Side-chain edits in a nanobody against a WYL domain-containing protein

The target was a WYL domain-containing protein, or possibly one domain of it, with the sequence: MSAKQFTSEELETMYEIVRKYKETASESEEEEYDDSYDEYEETIPPKIISSILKKLAQQLPKEAKEEIDKDFLRQKYHIYNNQVDEKVYSTLKSAFELLNTVEISYFDMDSAEFKKREIDIYYTSARYTIGYCHLRKEMRKFRTSRIASAKITDCIYIIPKNFNKNYF

The starting binder was a nanobody of 119 residues: EVQLVESGGGLVKPGGSLRLSCAASGFPIQFFDMAWFRQAPGKEREFVSKILQSGSTEYADSVKGRFTISRDNAKNSLYLQMNSLRAEDTAVYYCARISHIWDVIRKIWGQGTLVTVSS

This is the structural model for those sequences.
């Protein structure tokens, strides 16, 4: 193989490196400014990162790109990662205060895909959310960090008086 | 303390009937799917019937049409009406509470009640 041409392994590695940088840079853009100067680092413009990823992805086999992207999603939603999207959590709290059914997109670890659920929230915290899942017709305990998006619906519900989060 | 206590087992002739009860304590059963499983001598524990929080029911093919699961949320109790009993229904019957935590199904078991179907 010519020294002027990237190997498949080199292309995959470059994709992984730039993908990892994008995850870190995205987290920095979503946070409010922290007046600790040691926590703020210079970043590459997101448009340049997206362009590099697009060009690398075009040179990768589709299956290799999908496997790499799925591995990043599994790392993001790993059981020891409790980071919660603040906009999502604010929406969950609002739905709970209003007693409105919420549509969530929930990350499935096995398939590395997002599954839509309509849930009636009975309790929510940054770590877990307990609610009635309409699709499965049962109470479930969800990891709040795996809820990728939330949309309040017009449907209202009632929480039975004998509910206690400690049963779960 | 969470507990499930089964009762109503005994000796019955083929074609007979029995009604099993499961008294739950430490939690309201209305928030959980509840189930009956059974374990015959020398065999693995197998599913018999489940009642969802919605009231919807599911049955193993081997008992469909003969067994009826029900619950009484006010008495915090689960029931299994067993009709047209056969020798192959002989087993220890277990009550179970089913919880969905993250992507894992957790079960809590009772101690079981013996049903013997014999001439």
């Amino acid at each position: 193989m010519s020294a002027k041409q990237f190997t498949s392994e080199e292309l995959e590695t470059m994709y992984e490196i730039v993908r990892k940088y994008k995850e870190t840079a995205s987290e920095s853009e979503e946070e409010e400014y922290d007046d600790s100067y040691d926590e703020y680092e210079e970043t590459i413009p997101p448009k340049i990162i997206s362009s590099i990823l697009k060009k690398l992805a075009q040179q990768l086999p589709k299956e290799a790109k999908e496997e790499i992207d799925k591995d990043f999603l599994r790392q993001k939603y790993h059981i020891y990662n409790n980071q919660v999207d603040e906009k999502v959590y604010s929406t969950l709290k609002s739905a709970f205060e209003l007693l409105n059914t919420v549509e969530i997109s929930y990350f499935d670890m096995d398939s590395a895909e997002f599954k839509k659920r309509e849930i009636d929230i009975y309790y929510t915290s940054a770590r877990y959310t307990i609610g009635y899942c309409h699709l499965r017709k049962e109470m479930r305990k969800f990891r709040t960090s795996r809820i990728a998006s939330a949309k309040i619906t017009d449907c209202i519900y009632i929480i039975p008086k004998n509910f206690n989060k400690n049963y779960f | 303390e969470v507990q499930l206590v089964e009762s109503g087992g005994g000796l019955v002739k083929p074609g007979g009937s029995l009604r099993l009860s499961c008294a739950a304590s430490g939690f309201p059963i209305q928030f959980f799917d509840m189930a009956w499983f059974r374990q015959a001598p020398g065999k693995e524990r197998e599913f018999v019937s489940k009642i969802l929080q919605s009231g919807s029911t599911e049955y193993a093919d081997s008992v469909k049409g003969r067994f009826t699961i029900s619950r009484d949320n006010a008495k915090n109790s689960l029931y299994l009406q067993m009709n047209s009993l056969r020798a192959e229904d002989t087993a220890v019957y277990y009550c179970a509470r089913i919880s969905h935590i993250w992507d894992v199904i957790r079960k809590i078991w009772g101690q079981g009640t013996l049903v013997t179907v014999s001439s």

All structures and binding effects described here were predicted by computation, and none was measured in a laboratory. Residues are numbered sequentially along each chain, without an antibody numbering scheme.

The site combined a strand region of the target, including Lys137 to Arg143, with a largely aromatic patch formed by Tyr122, Pro160, Asn162, Phe163, Tyr167 and Phe168. The nanobody's first binding loop, CDR1, lay against the patch, while CDR2 and CDR3 met the strand region. Each variant was made from the running best and compared with it.

On the matter of F31L, predicted binding suffered. In CDR1, Phe31 had rested against the target's Tyr122, Pro160, Asn162, Phe163 and Phe168, whereas the leucine variant could not be placed reliably. Leucine is hydrophobic too, but probably could not replace a broad, flat ring among these neighbours.

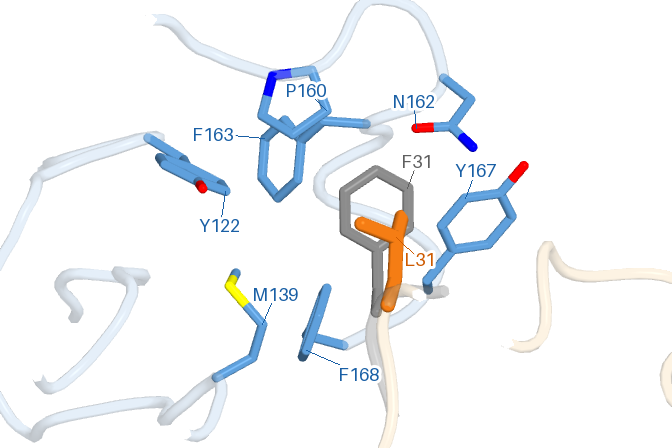
F31L is shown with the old side chain in gray, the new one in orange and target residues, including Tyr122, Phe163 and Phe168, in blue. Each close-up shows one of several predicted models, with close polar atoms joined by dashes; the text follows the consensus of the predictions, so the two can differ.

The binder was next altered by Q30E, and its modelled grip stayed about as it was. Glutamate kept the hydrogen bond from this CDR1 position to target Asn162. Packing of binder Phe31 on target Tyr122 and of binder Ile101 on target Lys141 disappeared at no evident cost. The starting design remained the running best.

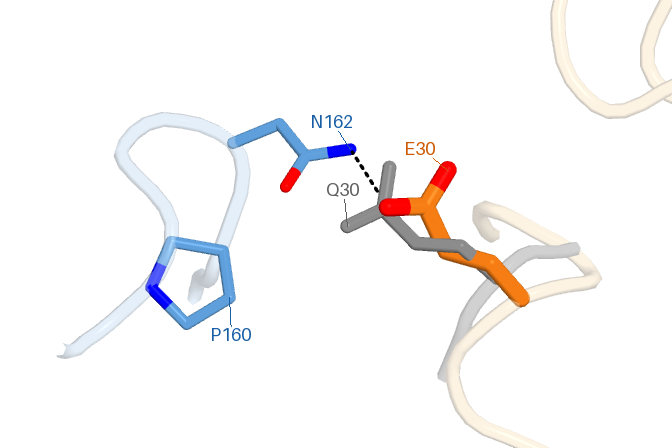
Q30E is shown beside target Pro160 and Asn162.

With Q53P and S54D together in CDR2, predicted binding improved. Gln53 had touched target Glu138 and Met139 and hydrogen-bonded to the latter's backbone, while proline kept only the contact with Glu138. Ser54 had grazed target Tyr132 and Lys137, and aspartate settled against Lys137. Proline may have stiffened the loop, and the acid may have suited the nearby lysine, but neither edit was tested alone. Both were carried forward.

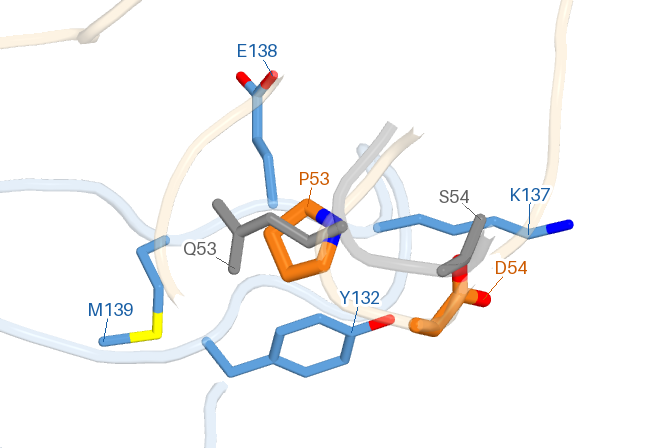
Q53P and S54D are shown with target Tyr132, Lys137, Glu138 and Met139.

The computed reading of F32I was a large loss in affinity. Phe32 of CDR1 had lain against target Tyr167 and Phe168, and no dependable arrangement emerged with isoleucine. A branched aliphatic side chain was presumably a poor partner for those rings, and the edit was dropped.

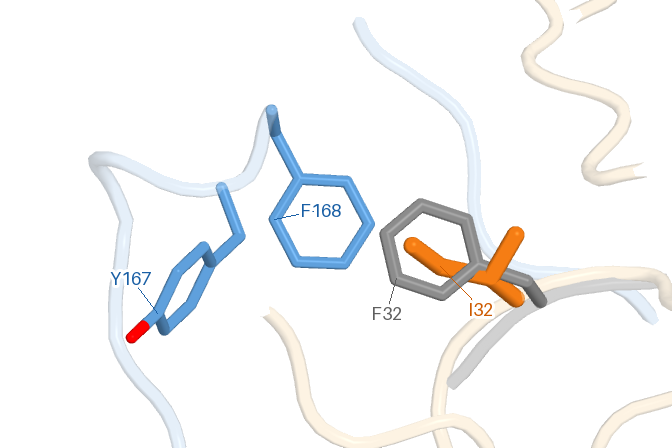
F32I is shown beside target Tyr167 and Phe168.

As far as binding the target went, F31Y was predicted to be highly detrimental. The binder's Phe31 had been surrounded by target Tyr122, Met139, Pro160, Asn162 and Phe163, and the variant's position on the target was uncertain. Tyrosine adds only a hydroxyl, which suggested little tolerance here for extra length or polarity.

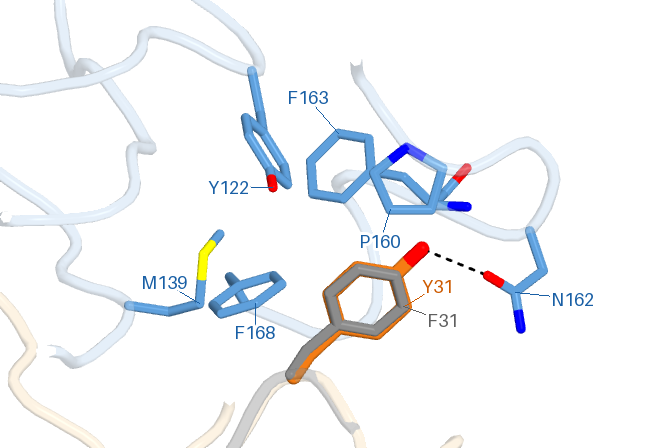
F31Y is shown among target residues including Tyr122, Met139 and Phe163.

With Q30E, now made alongside the edited CDR2, the predicted affinity stayed roughly where it was. Amide and carboxylate each hydrogen-bonded to target Asn162, so the added charge appeared to matter little. The edit was not kept.

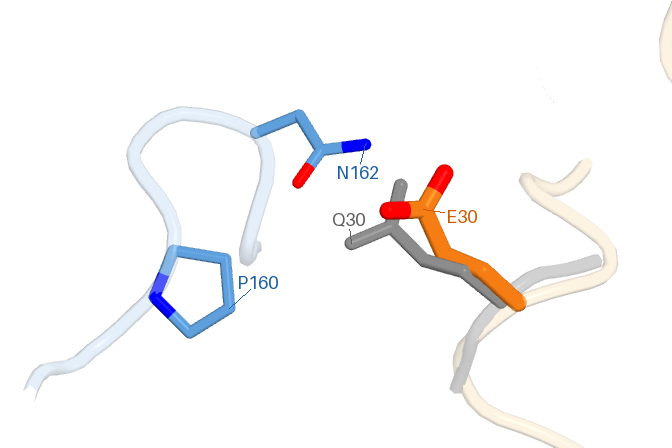
Q30E is shown with target Pro160 and Asn162.

In the case of I101D, predicted binding suffered badly. Ile101 of CDR3 had only brushed target Lys141 and Phe168, yet aspartate left no trustworthy model of the complex. Such light contacts did not explain the size of the loss, though a charge here may have disturbed the loop. Isoleucine stayed.

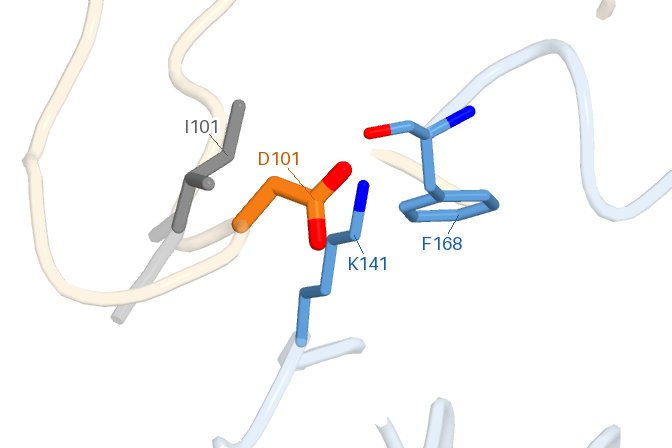
I101D is laid onto the earlier design's pose, near target Lys141 and Phe168.

The binder was then altered by F32N, which greatly loosened its predicted grip. Where Phe32 had leaned on target Tyr167 and Phe168, the variant found no convincing fit. A small polar amide probably offered too little nonpolar surface, and the running best was unchanged.

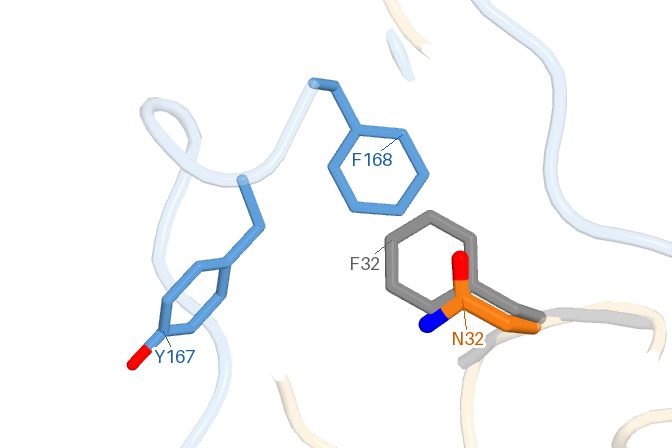
F32N is laid onto the earlier design's pose, beside target Tyr167 and Phe168.

With D33T, computed binding improved. Asp33 of CDR1 had pressed against target Glu138, bringing negative charges together, whereas neutral threonine made only glancing contact. Relief of that repulsion was the likely reason, although binder His100 also gained a contact with target Arg136. This variant became the running best.

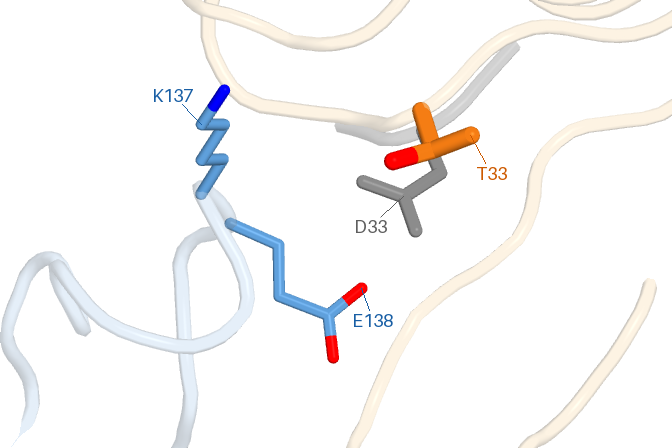
D33T is shown beside target Lys137 and Glu138.

For F31H with L52N, the prediction was a steep loss in affinity. Binder Phe31 had occupied the aromatic patch, and Leu52 of CDR2 had rested on target Lys137. With both replaced by more polar residues, the binder could not be positioned with confidence. Lost hydrophobic packing was plausible at either position, and neither edit was kept.

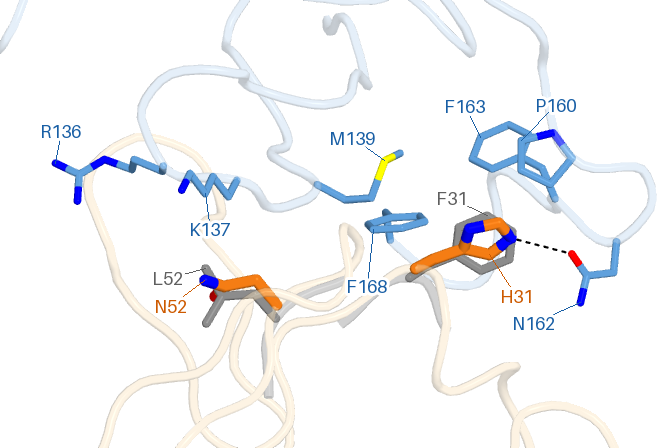
F31H and L52N are shown with target residues including Lys137, Met139, Phe163 and Phe168.

As far as predicted binding went, F31I with W102E was detrimental. Ile31 touched target Tyr167 in place of phenylalanine's broad set of partners. In CDR3, Trp102 had covered target Tyr128, Lys141, Phe142 and Arg143. Glutamate packed only against Arg143, forming a salt bridge with it, and preserved the backbone hydrogen bonds to target Arg140 and Lys141. Elsewhere, target Asn162 lost its hydrogen bond to binder Gln30 and met binder Pro28, while binder Thr33 hydrogen-bonded to target Glu138. The new contacts apparently did not repay the lost ring packing, though the cost could not be divided between the edits. Both were dropped.

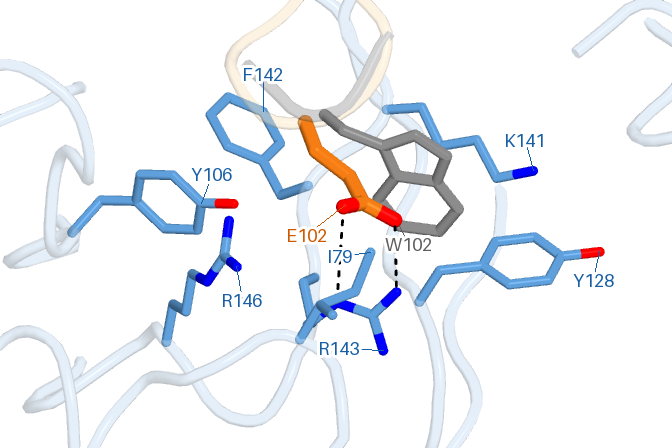
W102E is shown with target residues including Tyr128, Lys141, Phe142 and Arg143.

With R97S, the modelled affinity stayed about level. Arg97 of CDR3 had only skimmed target Tyr167, and serine made no lasting contact, while binder Ile101 came to rest on target Phe168. The position seemed peripheral, and the running best kept its arginine.

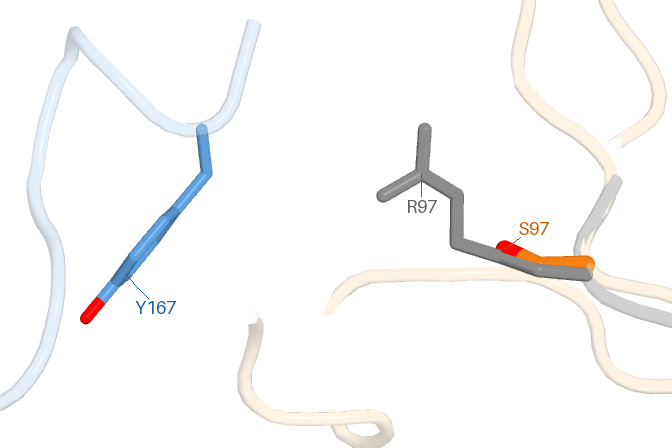
R97S is shown near target Tyr167.

On the matter of F32M, predicted binding suffered severely. Methionine still lay against target Tyr167 and Phe168, and binder Thr33 gained a hydrogen bond to target Glu138, so the contacts alone did not account for the loss. Taken with the isoleucine and asparagine variants, the result suggested a need for a rigid aromatic face. Phe32 stayed.

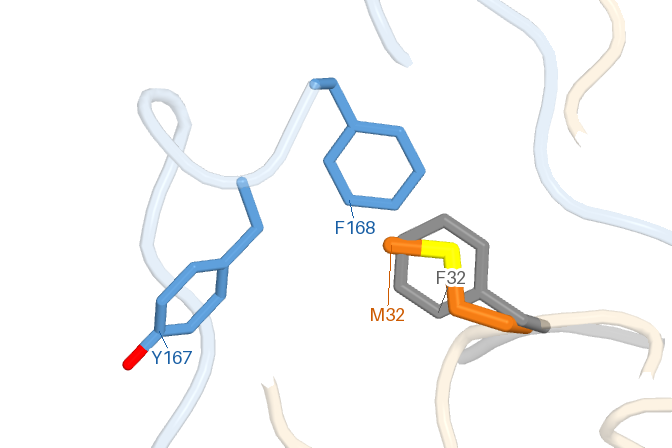
F32M is shown beside target Tyr167 and Phe168.

The binder, now carrying Thr33, was altered again by F31Y, and its computed grip was much loosened. Tyrosine kept most of phenylalanine's partners, lost target Pro160, and hydrogen-bonded to target Asn162 and the backbone of Phe163. Binder Thr33 and His100 also gained contacts with target Glu138. The new hydrogen bonds may not have covered the cost of accommodating the hydroxyl and stripping it of water. The edit was set aside.

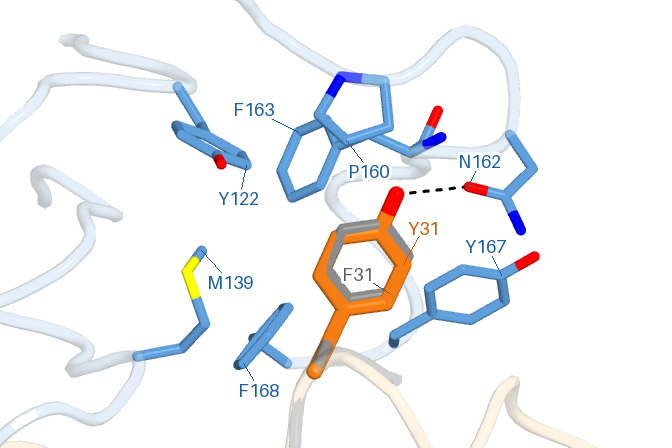
F31Y is shown among target residues including Pro160, Asn162 and Phe163.

With I105L, predicted binding held about steady. Ile105 of CDR3 had scarcely reached target Arg136, and leucine had no consistent partner, although binder Ile101 gained packing on target Phe168. Little seemed to depend on this difference in branching, and the edit was not kept.

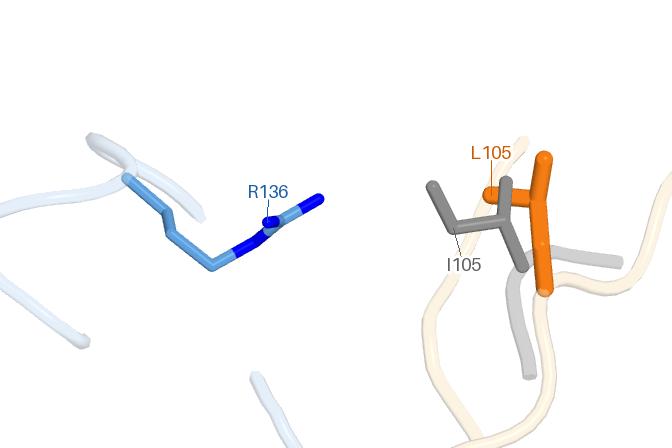
I105L is shown near target Arg136.

The computed reading of T33Y with D103L was a large loss in affinity. Binder Thr33 had lightly touched target Glu138, and Asp103 of CDR3 had formed a salt bridge with target Arg146. The variant gave no reliable complex. Removal of the charge pair, crowding by tyrosine, or both could have been responsible, and neither edit was carried forward.

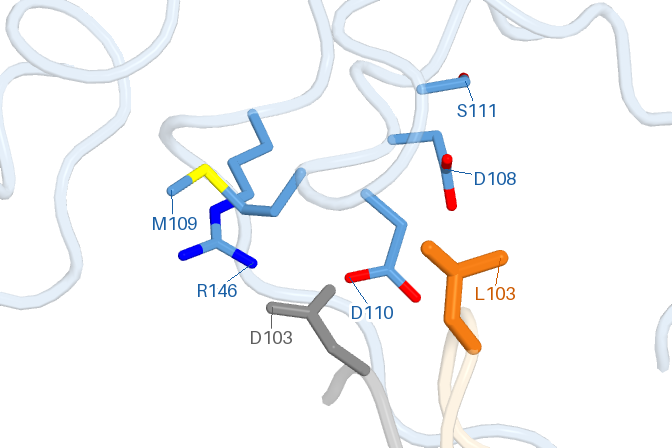
D103L is laid onto the earlier design's pose, near target Asp108, Met109, Asp110, Ser111 and Arg146.

As far as binding the target went, Q30S was predicted to be beneficial. Binder Gln30 had hydrogen-bonded to target Asn162, which the shorter serine hardly reached. The contacts did not explain the gain, but the hydrogen bond was evidently dispensable. The edit was kept.

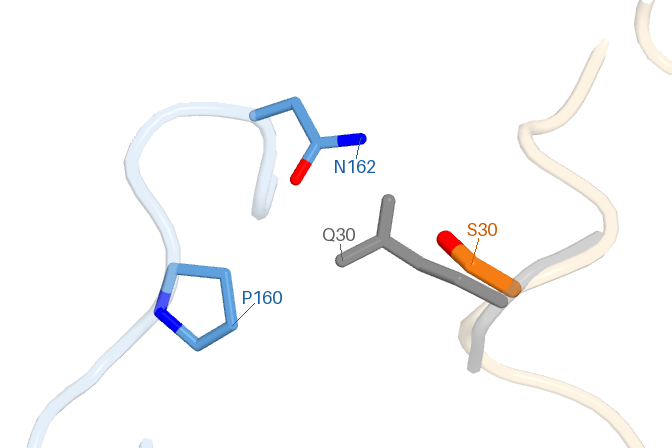
Q30S is shown beside target Pro160 and Asn162.

The best design overall carried Q30S, D33T, Q53P and S54D. It was predicted to bind far better than the start, with moderate confidence in the modelled interface. Its sequence was: EVQLVESGGGLVKPGGSLRLSCAASGFPISFFTMAWFRQAPGKEREFVSKILPDGSTEYADSVKGRFTISRDNAKNSLYLQMNSLRAEDTAVYYCARISHIWDVIRKIWGQGTLVTVSS

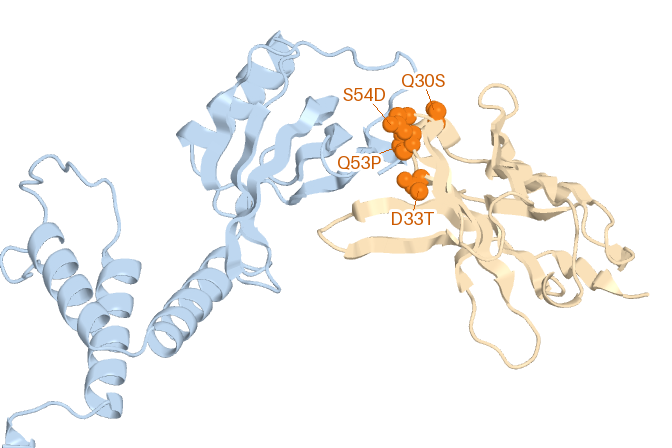
The final complex is shown with the target in pale blue, the binder in pale orange and the side chains that differ from the start as orange spheres.

The predictions favored, above all, phenylalanine at binder positions 31 and 32, the first set among target Tyr122, Met139, Pro160, Asn162 and Phe163, and the second against Tyr167 and Phe168. Every variant that replaced either fared worse, even with a hydrophobic substitute or added hydrogen bonds. In CDR3, His100 and Trp102 paired their backbones with that of target Lys141, the tryptophan ring lay against target Tyr128 and Arg143, and Asp103 formed salt bridges with target Arg140 and Arg146. A large ring at 102, an acid at 103 and a leucine at 52 appeared worth keeping, although each was changed only alongside another edit.

Around this core, the predictions favored a small neutral residue at binder position 33, serine at 30, and proline with aspartate at 53 and 54, while positions 97 and 105 tolerated the edits tried. They disfavored an acid at 33 beside target Glu138, an acid in place of Ile101, and the loss of either phenylalanine at the target's aromatic patch.